The starting design is a 70-residue helical minibinder set against a PadR family transcriptional regulator from Pseudonocardiaceae, with its fourth helix supplying most of the interface. All structures and binding effects described here are computed predictions, and none has been measured.

Target sequence: MDTSQLLKGVLDLAVLAVLRTEDGYGYDVLRRLRAGGLDEVGDASVYGTLRRLYNAGLLTSYVVPSEEGPHRKYYSLNEPGRQRLAESGRTWRSFAHTLDDLLGVVA

Starting binder sequence: MTEEEREEMIEEMIEIGRDEYGYEDPEEVRKLALEAIRLDPAADSYVGKPEYIMDFFARFLEEYEEAANQ

Along helix 4, binder E51, M54, D55 and A58 meet a surface built around target Y25, Y27, D43 and Y47. Further on, binder R59 lies against target V63, H71 and K73, while binder E62 and E65 pair with target K73 and R51, respectively. The binder's aromatic Y46, Y52 and F56 gather around the target loop containing G69 and P70, and its loop residues E20 and Y21 rest on the target helix bearing A44, Y47 and R51. Each step mutates the parent sequence, meaning the highest-ranked binder so far, and is compared with it.

The first step, D55->M, ranks lower than the starting design. The aspartate lies against target Y25, hydrogen-bonds to target Y47 and the Y27 backbone, and forms a salt bridge with target R72. The methionine variant cannot be placed reliably, which suggests that this parent sequence depends on those polar interactions.

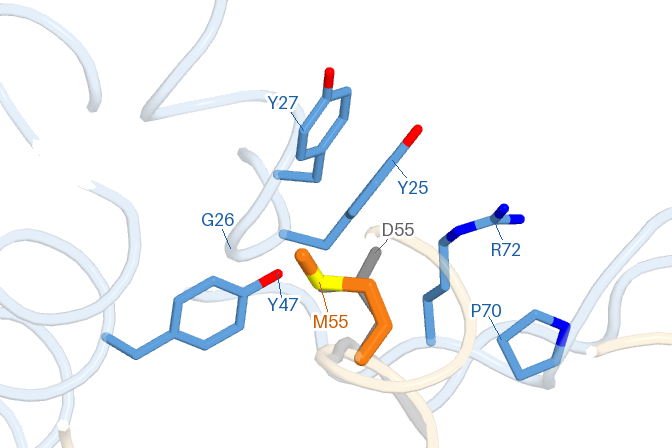
D55->M, overlaid on the earlier design's pose near target Y25, Y27, Y47 and R72, with the old side chain gray, the new one orange and target residues blue. In every panel, a dashed line is a polar contact in that particular model; the text counts only contacts that most of the models share.

M54->F is predicted to bind more weakly. The flexible methionine on helix 4 fits against target D43 and Y47, whereas phenylalanine yields no dependable model of the complex. A rigid ring may be the wrong shape for this space.

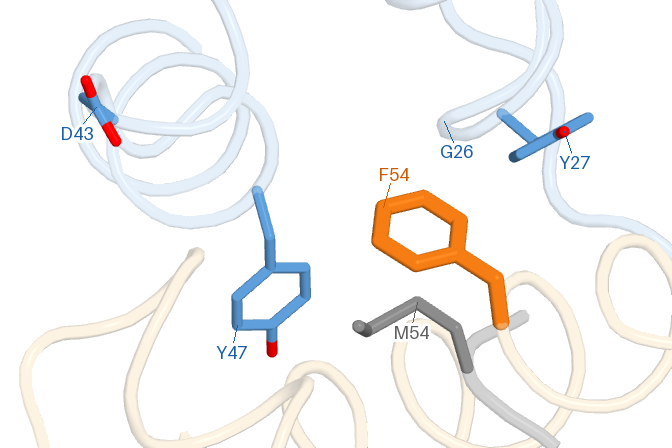
M54->F beside target Y27, D43 and Y47.

With E65->D, predicted affinity decreases. The glutamate, late in helix 4, forms a salt bridge with target R51. Aspartate keeps the charge but is one methylene shorter, so it may struggle to reach the arginine, although the variant's position is too uncertain to confirm this.

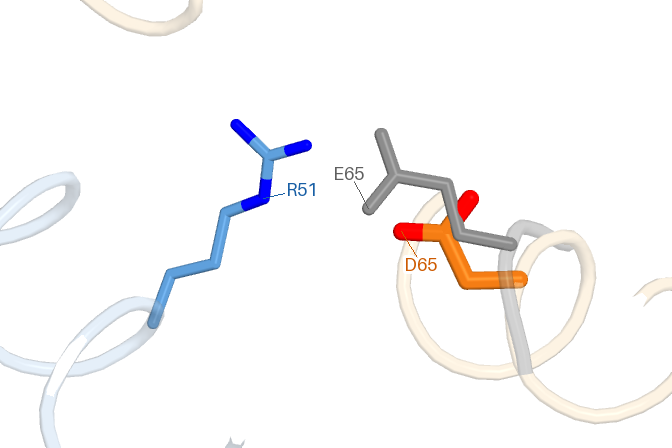
E65->D, overlaid on the earlier design's pose, with target R51.

R59->A is predicted to diminish binding. The long arginine lies along target V63, H71 and K73 and hydrogen-bonds to the H71 backbone. A methyl group presumably covers little of that surface, and the variant finds no well-defined placement.

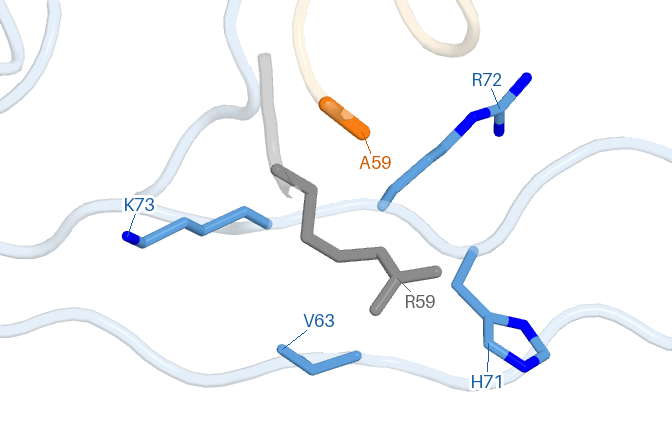
R59->A near target V63, H71 and K73.

At the same position, R59->G ranks lower than the parent sequence, and the bound arrangement is again unclear. Glycine removes the side chain that met target V63, H71 and K73, and its backbone flexibility may also destabilize helix 4.

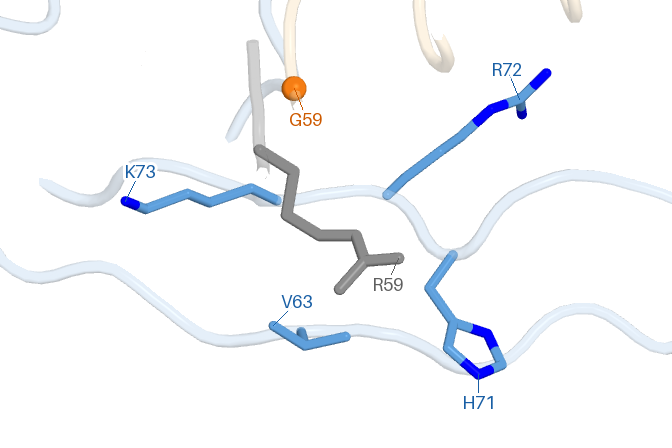
R59->G near target V63, H71 and K73.

For M54->N, predicted binding is weaker. Asparagine is shorter and more polar than methionine and probably cannot reproduce its fit against target D43 and Y47. No trustworthy model of the new contacts emerges.

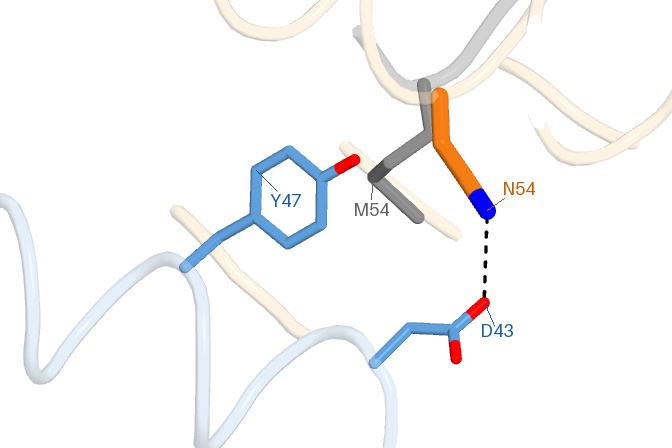
M54->N beside target D43 and Y47.

On helix 3, Y46->W leaves predicted binding about the same. Tryptophan rests on target G69 and P70 just as tyrosine does, suggesting that either aromatic face suits this loop. Binder E20 gains a hydrogen bond to the target S45 backbone and binder E66 a salt bridge with target K73, but without a net benefit, so the starting design remains the parent sequence.

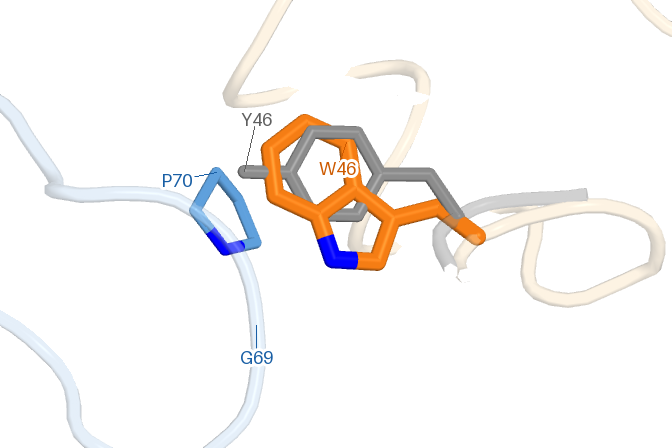
Y46->W with target G69 and P70.

E20->I is predicted to bind more tightly. This loop residue gives up a hydrogen bond to the target A44 backbone, keeps its contact with target A44 and Y47, and now hydrogen-bonds through its own backbone to target R51. Binder E62 also settles against target K73. A nonpolar side chain plausibly suits the alanine methyl group and tyrosine ring better than a carboxylate, which is costly to shield from water. I20 is carried forward.

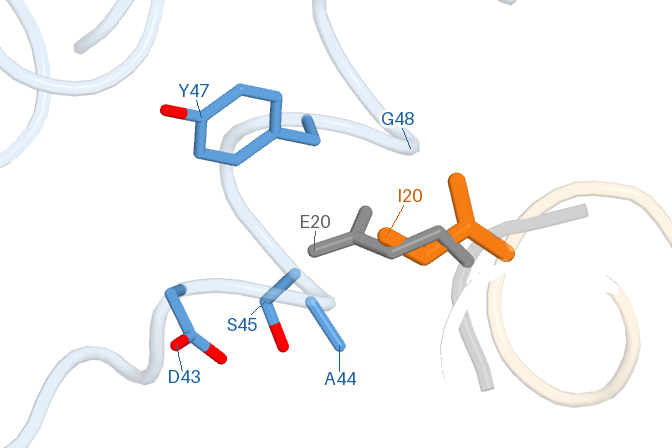
E20->I among target A44, S45, Y47 and G48.

E12->R is predicted to boost binding. The glutamate on helix 1 has no lasting contact with the target, whereas arginine forms a salt bridge with target D43. Its length and positive charge appear to bring another helix into the interface, and R12 joins the parent sequence.

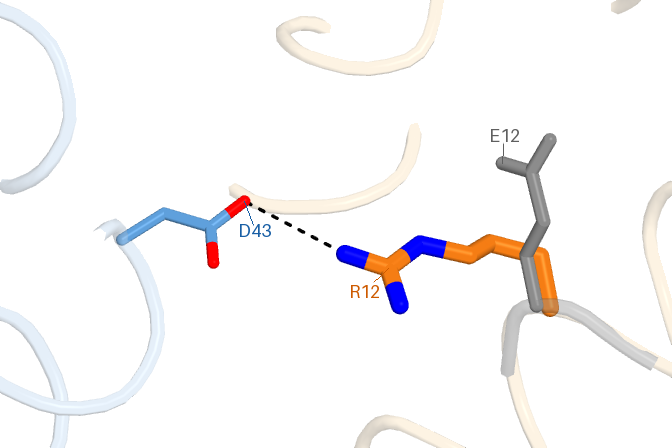
E12->R with target D43.

When D55->M is made in the binder carrying R12 and I20, predicted affinity increases. The aspartate's polar bonds to target Y27, Y47 and R72 give way to methionine packing against target Y25, Y27 and P70. Binder M54 now reaches target Y27 too, while binder R59 loses its hydrogen bond to the target H71 backbone. This same mutation ranks lower in the starting design, so its effect depends on the surrounding sequence. One possibility is that R12 and I20 hold the binder well enough for it to trade polar anchoring for hydrophobic contact. M55 is retained.

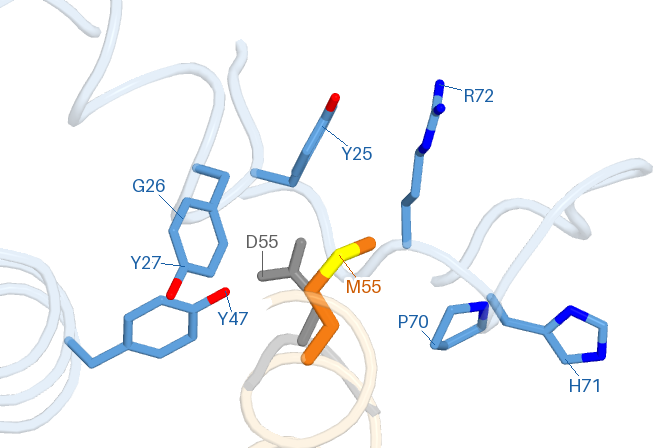
D55->M among target Y25, Y27, Y47, P70 and R72.

E63->D ranks about level with the parent sequence. At this helix 4 position, glutamate only grazes target V63 and aspartate only brushes target K73, consistent with a peripheral role. The salt bridge between binder E66 and target K73 disappears at no evident cost, and E63 stays.

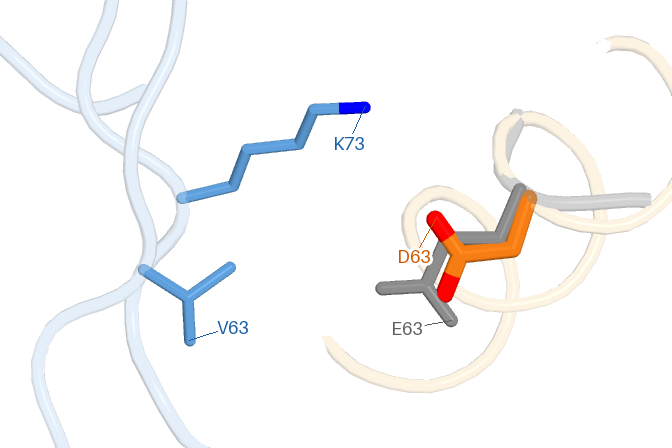
E63->D near target V63 and K73.

With R59->D, predicted binding is weaker. Aspartate still touches target H71 and K73 and even hydrogen-bonds to H71, but it no longer reaches target V63. In addition, binder M55 loses contact with target Y27, and binder E62 loses its bonds to target K73 and Y75. As with alanine and glycine, a short side chain seems unable to replace the arginine, which is kept.

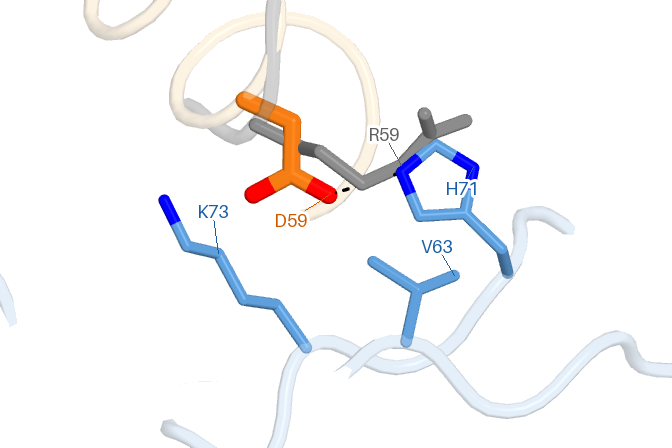
R59->D beside target V63, H71 and K73.

Y46->L + A58->L ranks far lower. In the parent sequence, Y46 lies on target G69 and P70 and the small A58 sits against target Y47, but the double mutant has no convincing bound arrangement. Loss of the aromatic face, crowding at target Y47, or both could be responsible, and this step cannot separate them.

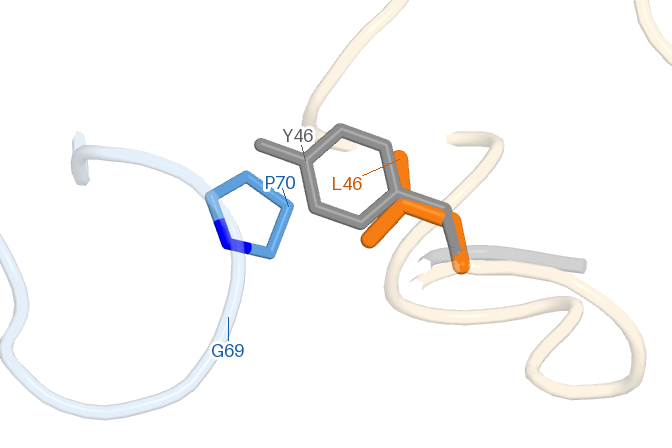
Y46->L, overlaid on the earlier design's pose, with target G69 and P70.

M54->V is predicted to bind much more weakly. Methionine spans target Y27, D43 and Y47, while valine reaches only Y47. The short, branched side chain probably leaves this central site underfilled, and it is also less favorable in a helix.

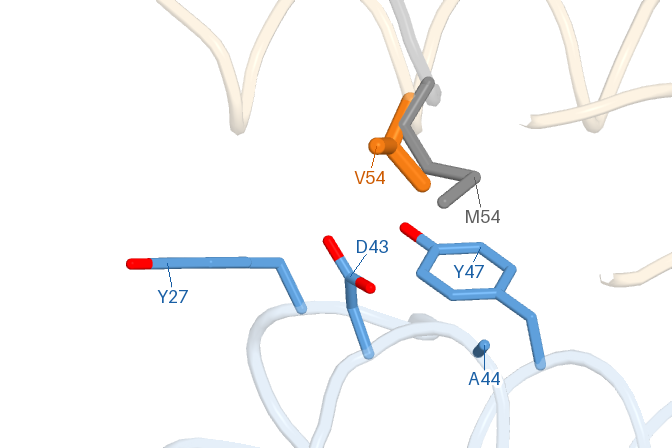
M54->V among target Y27, D43 and Y47.

With Y52->K, predicted affinity decreases sharply. The tyrosine, early in helix 4, covers target G69 and P70, and the lysine variant cannot be positioned with any certainty. Aromatic rings stack well against proline and exposed glycine backbone, and a flexible, charged chain is probably a poor substitute.

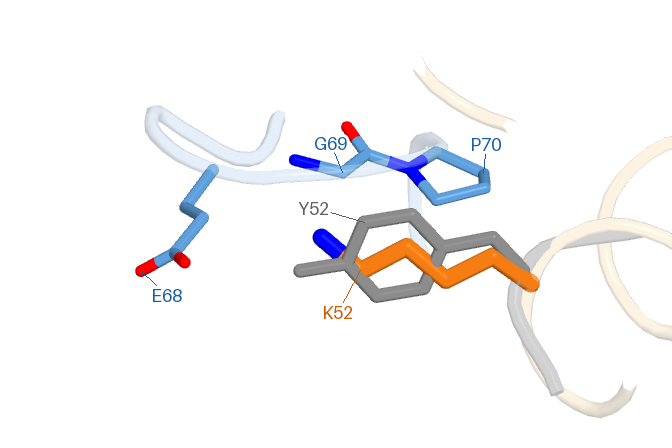
Y52->K, overlaid on the earlier design's pose, near target E68, G69 and P70.

M54->W is predicted to diminish binding greatly. No reliable complex shows how the bulky indole would sit among target Y27, D43 and Y47. Together with phenylalanine, asparagine and valine, it suggests that this site needs methionine's combination of length, flexibility and nonpolar character. The parent sequence still carries only the R12, I20 and M55 mutations.

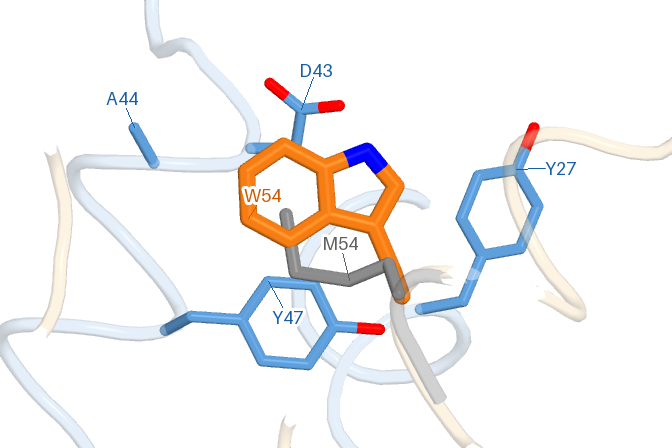
M54->W among target Y27, D43 and Y47.

For E62->D, predicted binding is stronger. The shorter acid on helix 4 keeps the salt bridge with target K73 but lacks the hydrogen bond to target Y75 in this model, and binder E66 loses its own salt bridge with that lysine. These contacts do not explain the gain. D62 passes into the parent sequence.

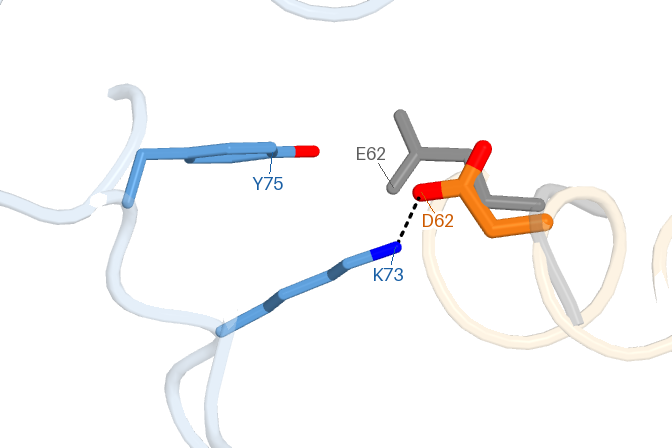
E62->D with target K73 and Y75.

M55->T + R59->T ranks lower. Binder T55 touches target P70 and R72 but not the target Y25 and Y27 rings that methionine covers. Binder T59 merely skims target H71 and K73, where arginine rests on target V63 and H71. Elsewhere, binder E51 gains a hydrogen bond to target Y25 and a salt bridge with target R31, while binder E66 loses a hydrogen bond to target Y54. The reduced packing may outweigh the new polar contacts, though neither mutation can be blamed alone, and neither is kept.

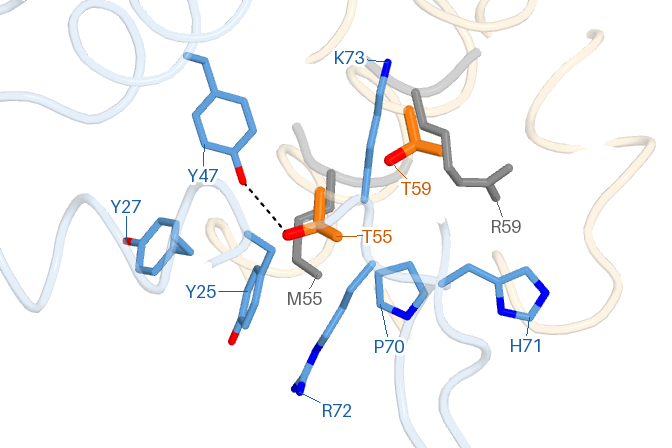
M55->T + R59->T near target Y25, Y27, P70, H71, R72 and K73.

I20->P + E51->D is predicted to bind more tightly. Proline preserves the contacts with target A44 and Y47 and the backbone hydrogen bond to target R51, and it also meets target G48. Early in helix 4, aspartate lies against target Y27 as glutamate did. Proline may stiffen the binder loop and fit closely over the glycine, but because the mutations arrive together, the gain belongs to the pair. Both are carried forward.

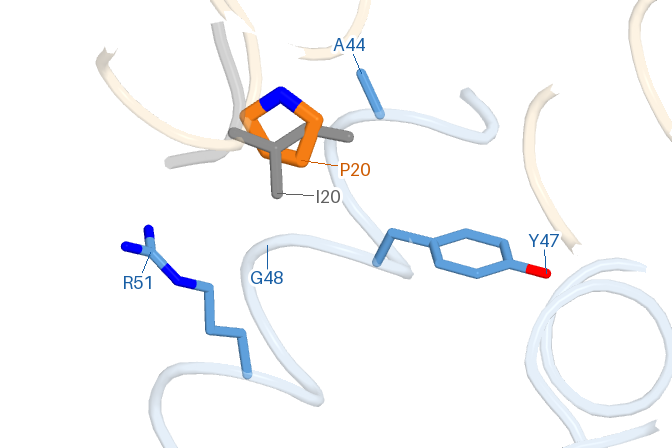
I20->P beside target A44, Y47, G48 and R51.

The highest-ranked design overall therefore carries E12->R + E20->P + E51->D + D55->M + E62->D. It ranks far higher than the starting design, and its interface is predicted with confidence. In this model, binder D62 hydrogen-bonds to target Y75 as well as pairing with target K73.

Final binder sequence: MTEEEREEMIERMIEIGRDPYGYEDPEEVRKLALEAIRLDPAADSYVGKPDYIMMFFARFLDEYEEAANQ

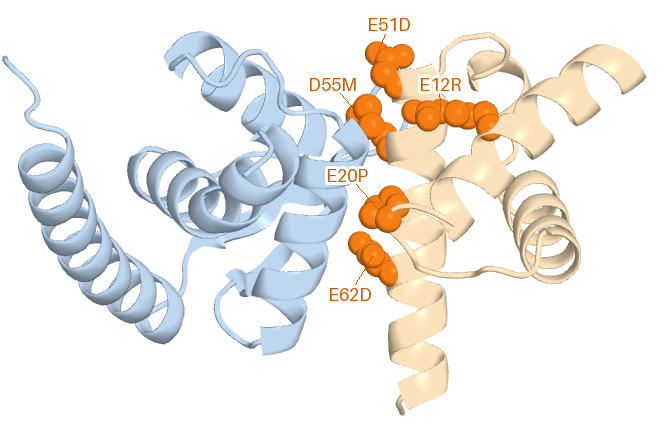
The whole final complex, with the target pale blue, the binder pale orange and the side chains that differ from the start shown as orange spheres.

Against this target, the predictions favor a largely nonpolar center on helix 4, bordered by complementary charges. At the center, binder position 54 prefers methionine against target Y27, D43 and Y47, with the small binder A58 alongside. Methionine at binder position 55 suits target Y25, Y27 and P70, though its advantage appears only after positions 12 and 20 have changed. The target loop at G69 and P70 appears to favor aromatic cover, with tyrosine or tryptophan at binder position 46 and tyrosine at 52. Binder position 20 does well with a nonpolar residue over target A44 and Y47, either isoleucine or, together with binder D51, proline.

Around this center, the predictions favor binder R12 opposite target D43, the long binder R59 along target V63 and H71, binder D62 at target K73, and binder E65 at target R51. The preferred length of an acid depends on its site, since shortening ranks higher at binder position 62, about the same at 63 and lower at 65. The binder changes they argue against are aromatic or short side chains at 54, short residues at 59, lysine at 52, and the paired leucines at 46 and 58 or threonines at 55 and 59.